# Designing a minibinder against RecX

The surface this binder covers runs from a pair of helices to the neighbouring loops of the target, with nonpolar side chains in the middle and charged ones around the rim. The target is the regulatory protein RecX from an unclassified Chloroflexota bacterium, possibly just one domain of it.

Target sequence: MQENSEGLLDNDETILVMVHKRIRKRAGYDLDSEDITRALGELGYPLTEDEVLEGLGHLKREGYIRAFEDTDETVRRNPRIVRYWGLEITPEGAMKAIDLMNQFRYGA

Starting binder: MSAREEYLAFLKDELEFGRKYLLAVIEYMRGEIANGEEPSENALDDYVWAQETLARRARAYEENQ

Here is the predicted structure of the unmutated complex.
């Protein structure tokens, strides 16, 4: 998957917008990567769990979200993250998400 | 650090994070206004949520001091 500078949402941008939406509608507790995967699937934007984990990793590394990580100890080489939990969106991430949502609406 | 001290530190981090979030949304809307626009619906929705969240976190912190 390549990022697209033409203003089309890629996986990372779609995931960021979904994190932002779910945090605003959080009626209970912590959001995790499984919640994001399910929410995307319900909207007809199915990403695999691995694609969601990859995107959340990118977003965390870029400072758009904060999250705790669960790793799979059965994977010895560079233990893989199998879950992000306690998802929070940073101020930078929120402003990026708002920009993205506004772009979608004006471009329709 | 005791369990209580860890919990207070968590609540304080949550409060500061909420404060920074609210300030960023305000600055975003100021930018929209400076560009000759009205604040967008998405930014206004986020502002309301951020205010409510900050108030909740402030109460939680104060109740546990």
């Amino acid at each position: 998957m390549q990022e697209n500078s033409e203003g089309l949402l890629d996986n990372d941008e779609t995931i960021l917008v979904m994190v932002h939406k779910r945090i605003r509608k959080r009626a209970g507790y912590d959001l995790d990567s499984e919640d994001i995967t399910r929410a995307l699937g319900e909207l007809g934007y199915p990403l695999t769990e691995d694609e969601v984990l990859e995107g959340l990793g990118h977003l965390k590394r870029e400072g758009y979200i904060r999250a705790f990580e669960d790793t799979d100890e059965t994977v010895r080489r560079n233990p893989r993250i199998v879950r992000y939990w306690g998802l929070e969106i940073t101020p930078e991430g929120a402003m990026k998400a708002i920009d993205l949502m506004n772009q979608f609406r004006y471009g329709a | 650090m005791s369990a209580r001290e860890e919990y207070l530190a968590f609540l304080k981090d949550e409060l500061e994070f909420g404060r920074k979030y609210l300030l960023a949304v305000i600055e975003y809307m100021r930018g929209e206004i400076a560009n000759g626009e009205e604040p967008s619906e998405n930014a206004l929705d986020d502002y309301v949520w951020a205010q409510e969240t900050l108030a909740r976190r402030a109460r939680a912190y104060e109740e546990n001091q």

The binder has 65 residues and meets the target with two helices. Every structure and binding effect here is inferred by computation, not observed. Each design is compared with the parent, the best design up to that point.

## 1. Y21V

Q: Binder Y21, in helix 1, lies against target I89 and A94. Should Y21V go into affinity maturation?

A: Yes, it is predicted to boost binding, and it joins the parent. Valine touches target P91 instead, and binder A43 now reaches target I98. The smaller side chain may let the helices settle closer.

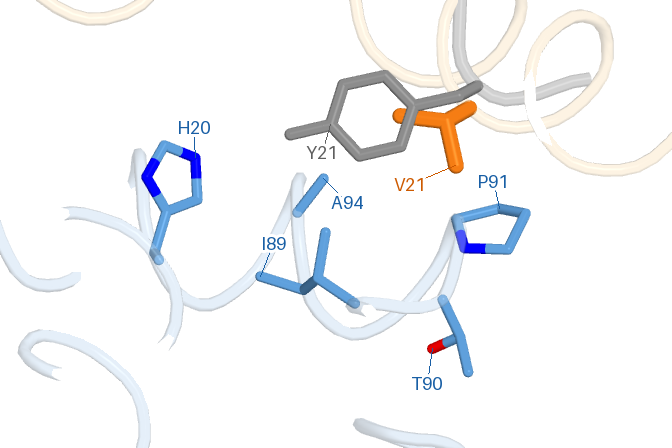
Y21V near target I89, P91 and A94, with the old side chain gray, the new one orange and target residues blue. These views use one predicted model apiece and draw its polar contacts as dashes; only those that persist from model to model count as bonds in the text.

## 2. Y28I

Q: Binder Y28, in helix 1, rests on target M95, I98 and D99 and hydrogen-bonds to D99 and N102. Would Y28I be preferred over the parent?

A: No, the parent is predicted to bind far better. The variant has no reliable docked position. Isoleucine lacks both the broad ring and the hydroxyl, and either loss could matter.

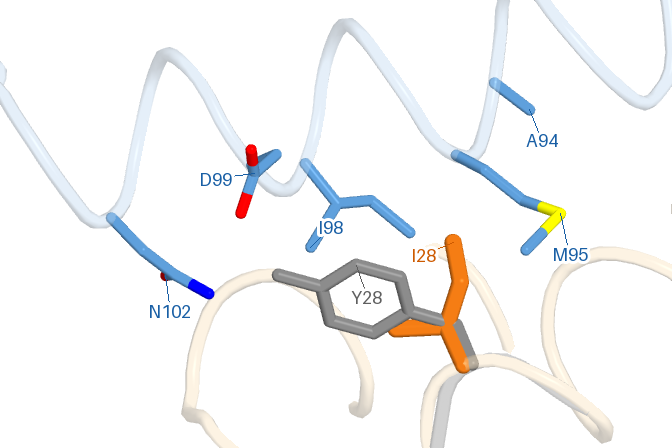
Y28I laid onto the parent's pose, near target M95, I98, D99 and N102.

## 3. A43M

Q: Binder A43, in helix 2, touches target I98. Suppose A43M were present: would the binder be poorer?

A: Yes, far poorer in the prediction. No convincing complex emerges, perhaps because methionine is too long for the available space.

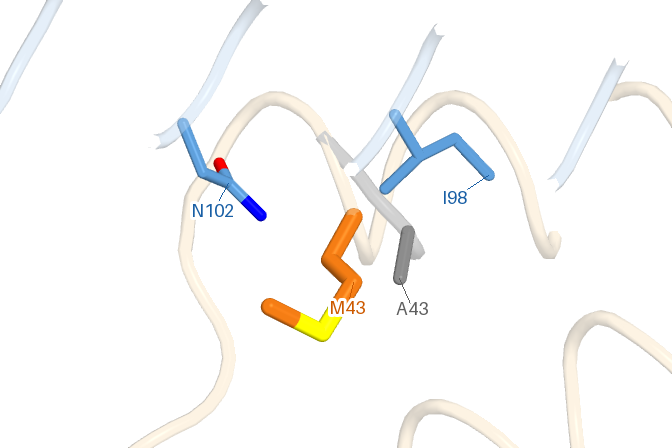
A43M near target I98 and N102.

## 4. D13E

Q: Binder D13, in helix 1, forms a salt bridge with target R66. Should D13E go forward?

A: No, it is predicted to undermine binding. Glutamate keeps the charge but makes no lasting target contact. In this parent, the extra methylene seems to misplace the carboxylate.

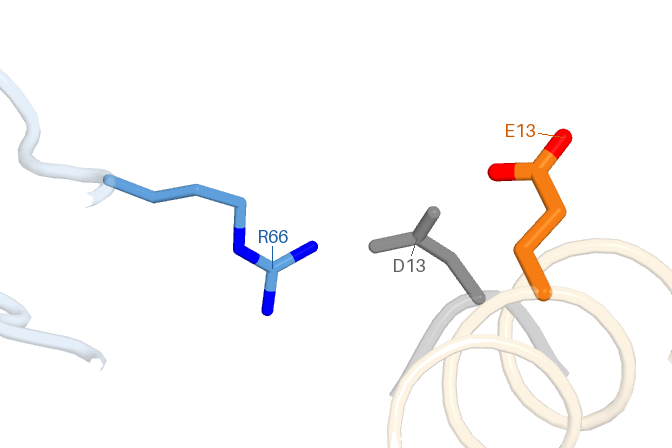
D13E beside target R66.

## 5. R57V

Q: Binder R57, in helix 2, pairs with E88 on a target loop. Would R57V engage the target better than the parent?

A: No, the parent's predicted binding is much stronger. Short, uncharged valine loses touch with the target, and the missing salt bridge probably accounts for part of the cost.

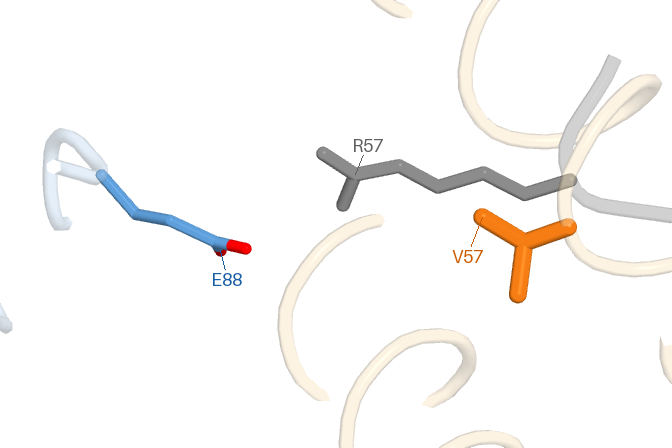
R57V beside target E88.

## 6. A43V

Q: Binder A43 sits against target I98. Would A43V make the binder poorer?

A: Yes, it is modelled as poorer, though less severely than with methionine. Valine still touches I98, so no lost contact explains this. Both results suggest there is little room, and valine also suits a helix less well than alanine.

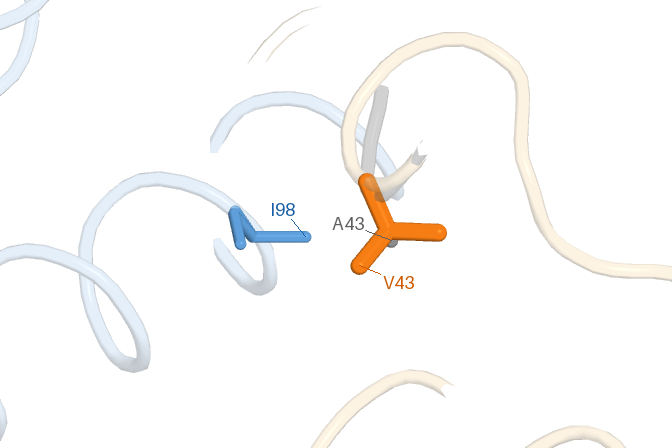
A43V beside target I98.

## 7. F17S

Q: Binder F17, in helix 1, spreads across target R66, E88, I89, T90 and P91. Does F17S belong in affinity maturation?

A: No, it is expected to undermine binding badly. The variant cannot be placed on the target with confidence. Serine is probably too short to cover this loop surface.

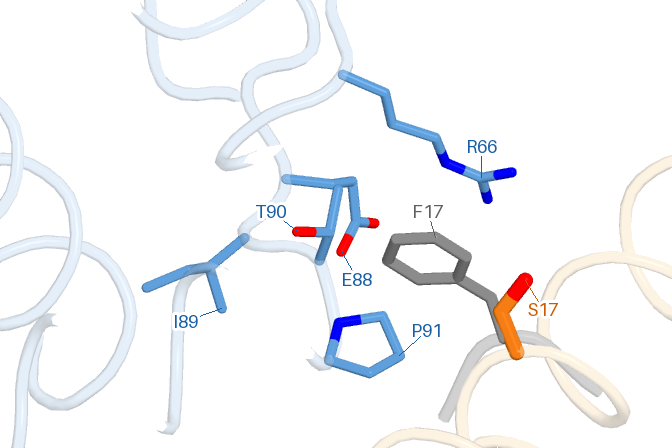
F17S laid onto the parent's pose, near target R66 and E88 to P91.

## 8. E14K

Q: Binder E14, in helix 1, pairs with target R66 but also lies near target E88. Would E14K be preferred?

A: Yes, it is predicted to bind better and becomes the parent. Lysine gives up R66 and forms a salt bridge with E88, while binder R56 gains contact with target A27. Turning repulsion into attraction is the likely benefit.

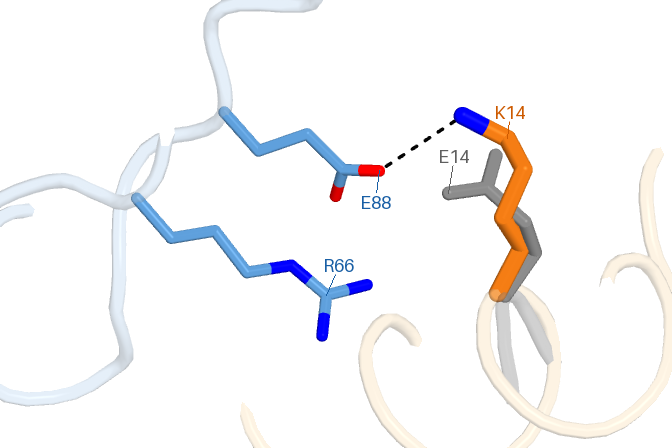
E14K near target R66 and E88.

## 9. F17A

Q: Binder F17 still covers target R66 and E88 to P91. With F17A, would the binder be poorer?

A: Yes, predicted binding weakens. Alanine only grazes R66 and E88. Binder V21 picks up target I89, but binder R56 leaves target A27. A methyl group apparently cannot replace the ring's coverage.

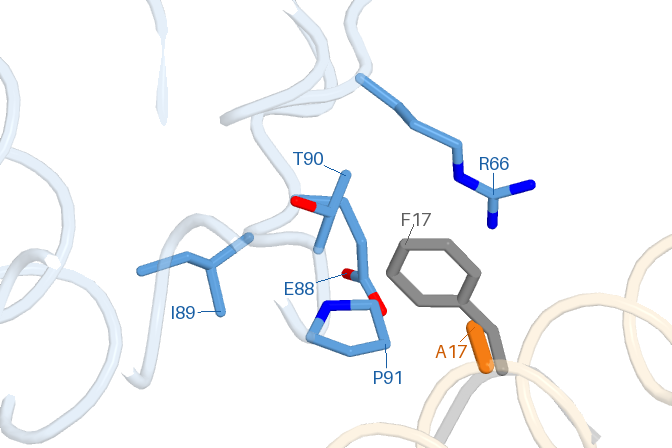
F17A near target R66 and E88 to P91.

## 10. D13E

Q: Binder D13 pairs with target R66, now with K14 as its neighbour. Should D13E go forward in this parent?

A: It is optional: predicted binding is about unchanged, and the parent keeps D13. This time glutamate holds the salt bridge. With the competing acid at binder position 14 gone, R66 may be easier to engage.

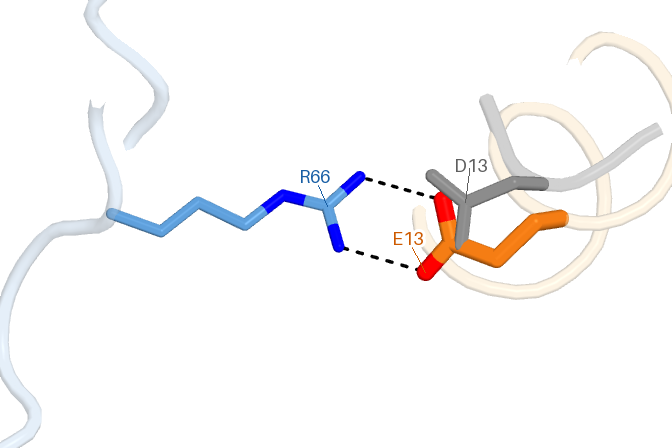
D13E beside target R66, in the parent carrying K14.

## 11. F17N

Q: Binder F17 lies over target R66 and the loop leading to P91. Would F17N be preferred over the parent?

A: No, neither is predicted to bind better, so F17 stays. Asparagine touches R66 and E88 and hydrogen-bonds to E88 and the backbone of I89, while binder K20 meets target P91. These contacts plausibly make up for the ring, with an amide reaching where serine and alanine may not.

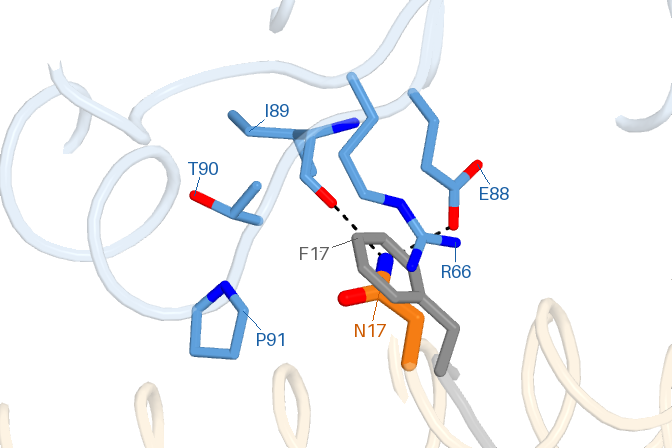
F17N near target R66, E88 and I89.

## 12. D46T

Q: Binder D46, in helix 2, contacts target H20 and I98, hydrogen-bonds to H20 and pairs with target R24. Suppose D46T were present: would the binder be poorer?

A: No, it is predicted to be better, and T46 enters the parent. Threonine loses the salt bridge but keeps the hydrogen bond and both packing partners. Beside nonpolar I98, a neutral side chain is probably cheaper to bury than a carboxylate.

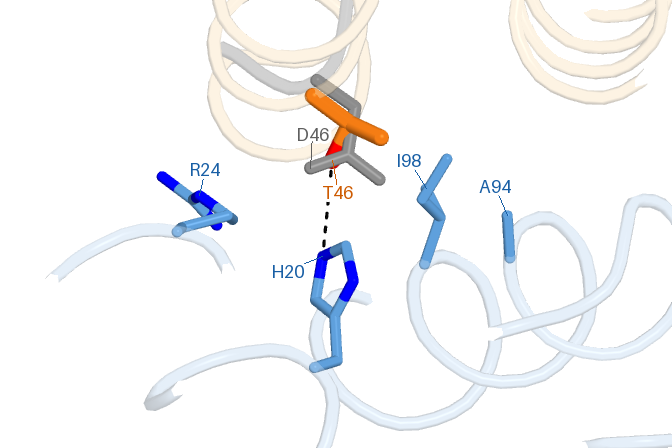
D46T near target H20, R24 and I98.

## 13. N42Q

Q: Binder N42, in helix 2, touches target M101 and hydrogen-bonds to target N102. Should N42Q go into affinity maturation?

A: It is optional, since modelled binding hardly moves, and N42 stays. Glutamine keeps M101 and hydrogen-bonds to target R24 instead of N102, apparently an even trade.

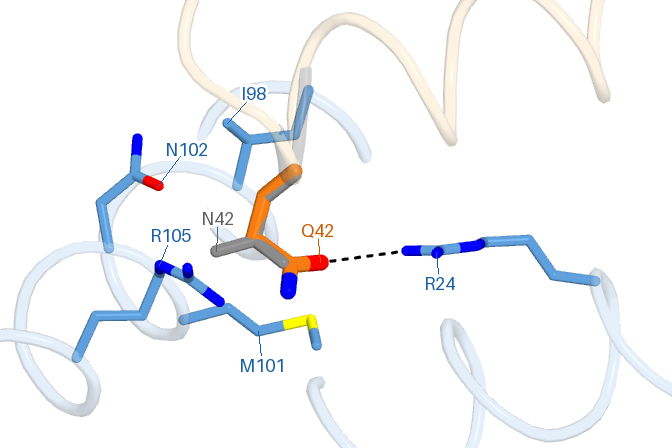
N42Q near target R24, M101 and N102.

## 14. V48E

Q: Binder V48, in helix 2, has no persistent target contact. Would V48E be preferred?

A: No, the two are expected to bind about equally, and V48 stays. Glutamate makes no steady contact either, which probably explains the tolerance. Binder R56 loses target A27 without evident cost.

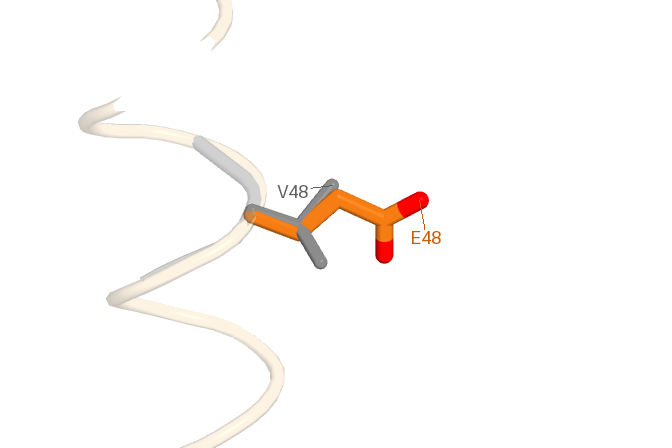
V48E, with no target residue close enough to draw.

## 15. F10L

Q: Binder F10, in helix 1, rests on F68 in a target strand. Would F10L leave the binder poorer?

A: No, it is predicted to be about as good, and F10 stays. Leucine does not hold on to F68, suggesting that this aromatic contact adds little.

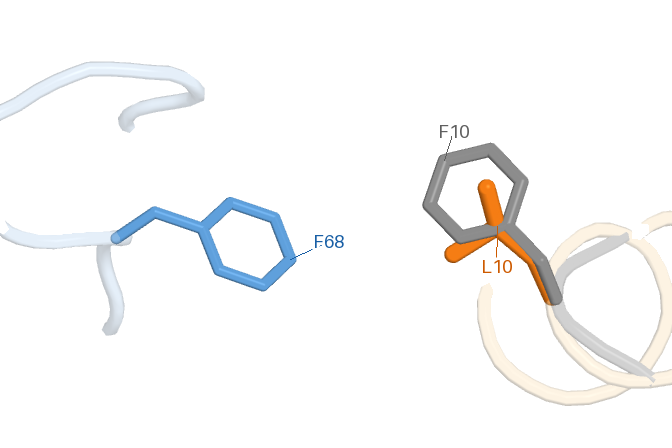
F10L beside target F68.

## 16. R57M

Q: Binder R57 now shares target E88 with binder K14. Should R57M go forward?

A: No, it is predicted to weaken binding. Methionine makes no stable target contact, and binder R56 loses target A27, although K14 now packs against E88. Since both valine and the longer methionine fall short, arginine's charge probably matters.

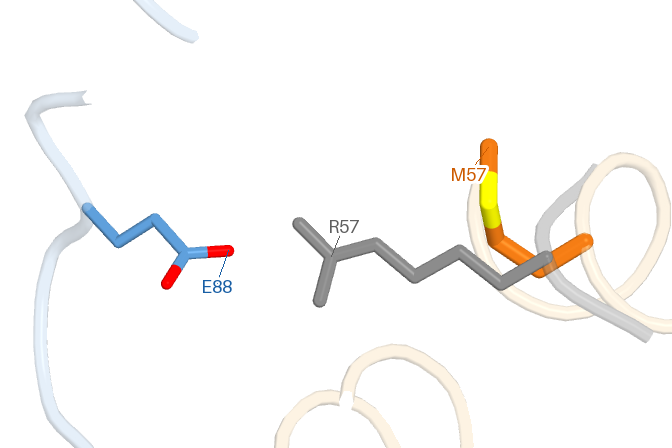
R57M beside target E88.

## 17. E41V

Q: Binder E41, in helix 2, forms a salt bridge with target R105. Would E41V be preferred over the parent?

A: No, neither is predicted to bind better, and E41 stays. Valine loses the target contact. The salt bridge may be worth little because it lies at the edge, where water competes for the charges.

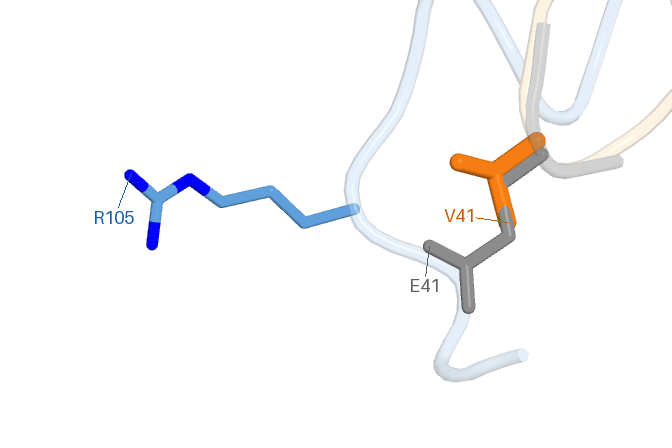
E41V beside target R105.

## What this target wants

The best design is number 12, carrying Y21V, E14K and D46T. It is predicted to bind far better than the starting binder, with a confidently modelled interface.

Final binder: MSAREEYLAFLKDKLEFGRKVLLAVIEYMRGEIANGEEPSENALDTYVWAQETLARRARAYEENQ

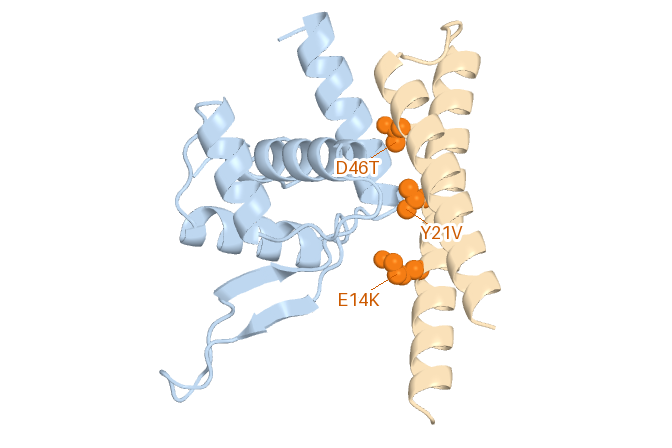
The final complex, with the target pale blue, the binder pale orange and side chains that differ from the start as orange spheres.

Along the target helix from P91 to N102, the predictions favor tyrosine at binder position 28, offering both packing and hydrogen bonds, with compact neighbours: valine at 21 and alanine at 43. At binder position 46, they favor neutral threonine against target H20 and I98. Binder W49 covers target I23 and R24, though no substitution tests it.

At the target loops, the predictions favor positive charges at binder positions 14 and 57, facing E88. An acid at 13 pairs with target R66, and aspartate is the more dependable choice. Binder position 17 needs either phenylalanine's coverage or asparagine's hydrogen bonds.

Binder positions 10, 41, 42 and 48 each tolerate the substitution tried. The predictions argue against isoleucine at 28, added bulk at 43, serine or alanine at 17, a nonpolar residue at 57, and an acid at 14 beside target E88.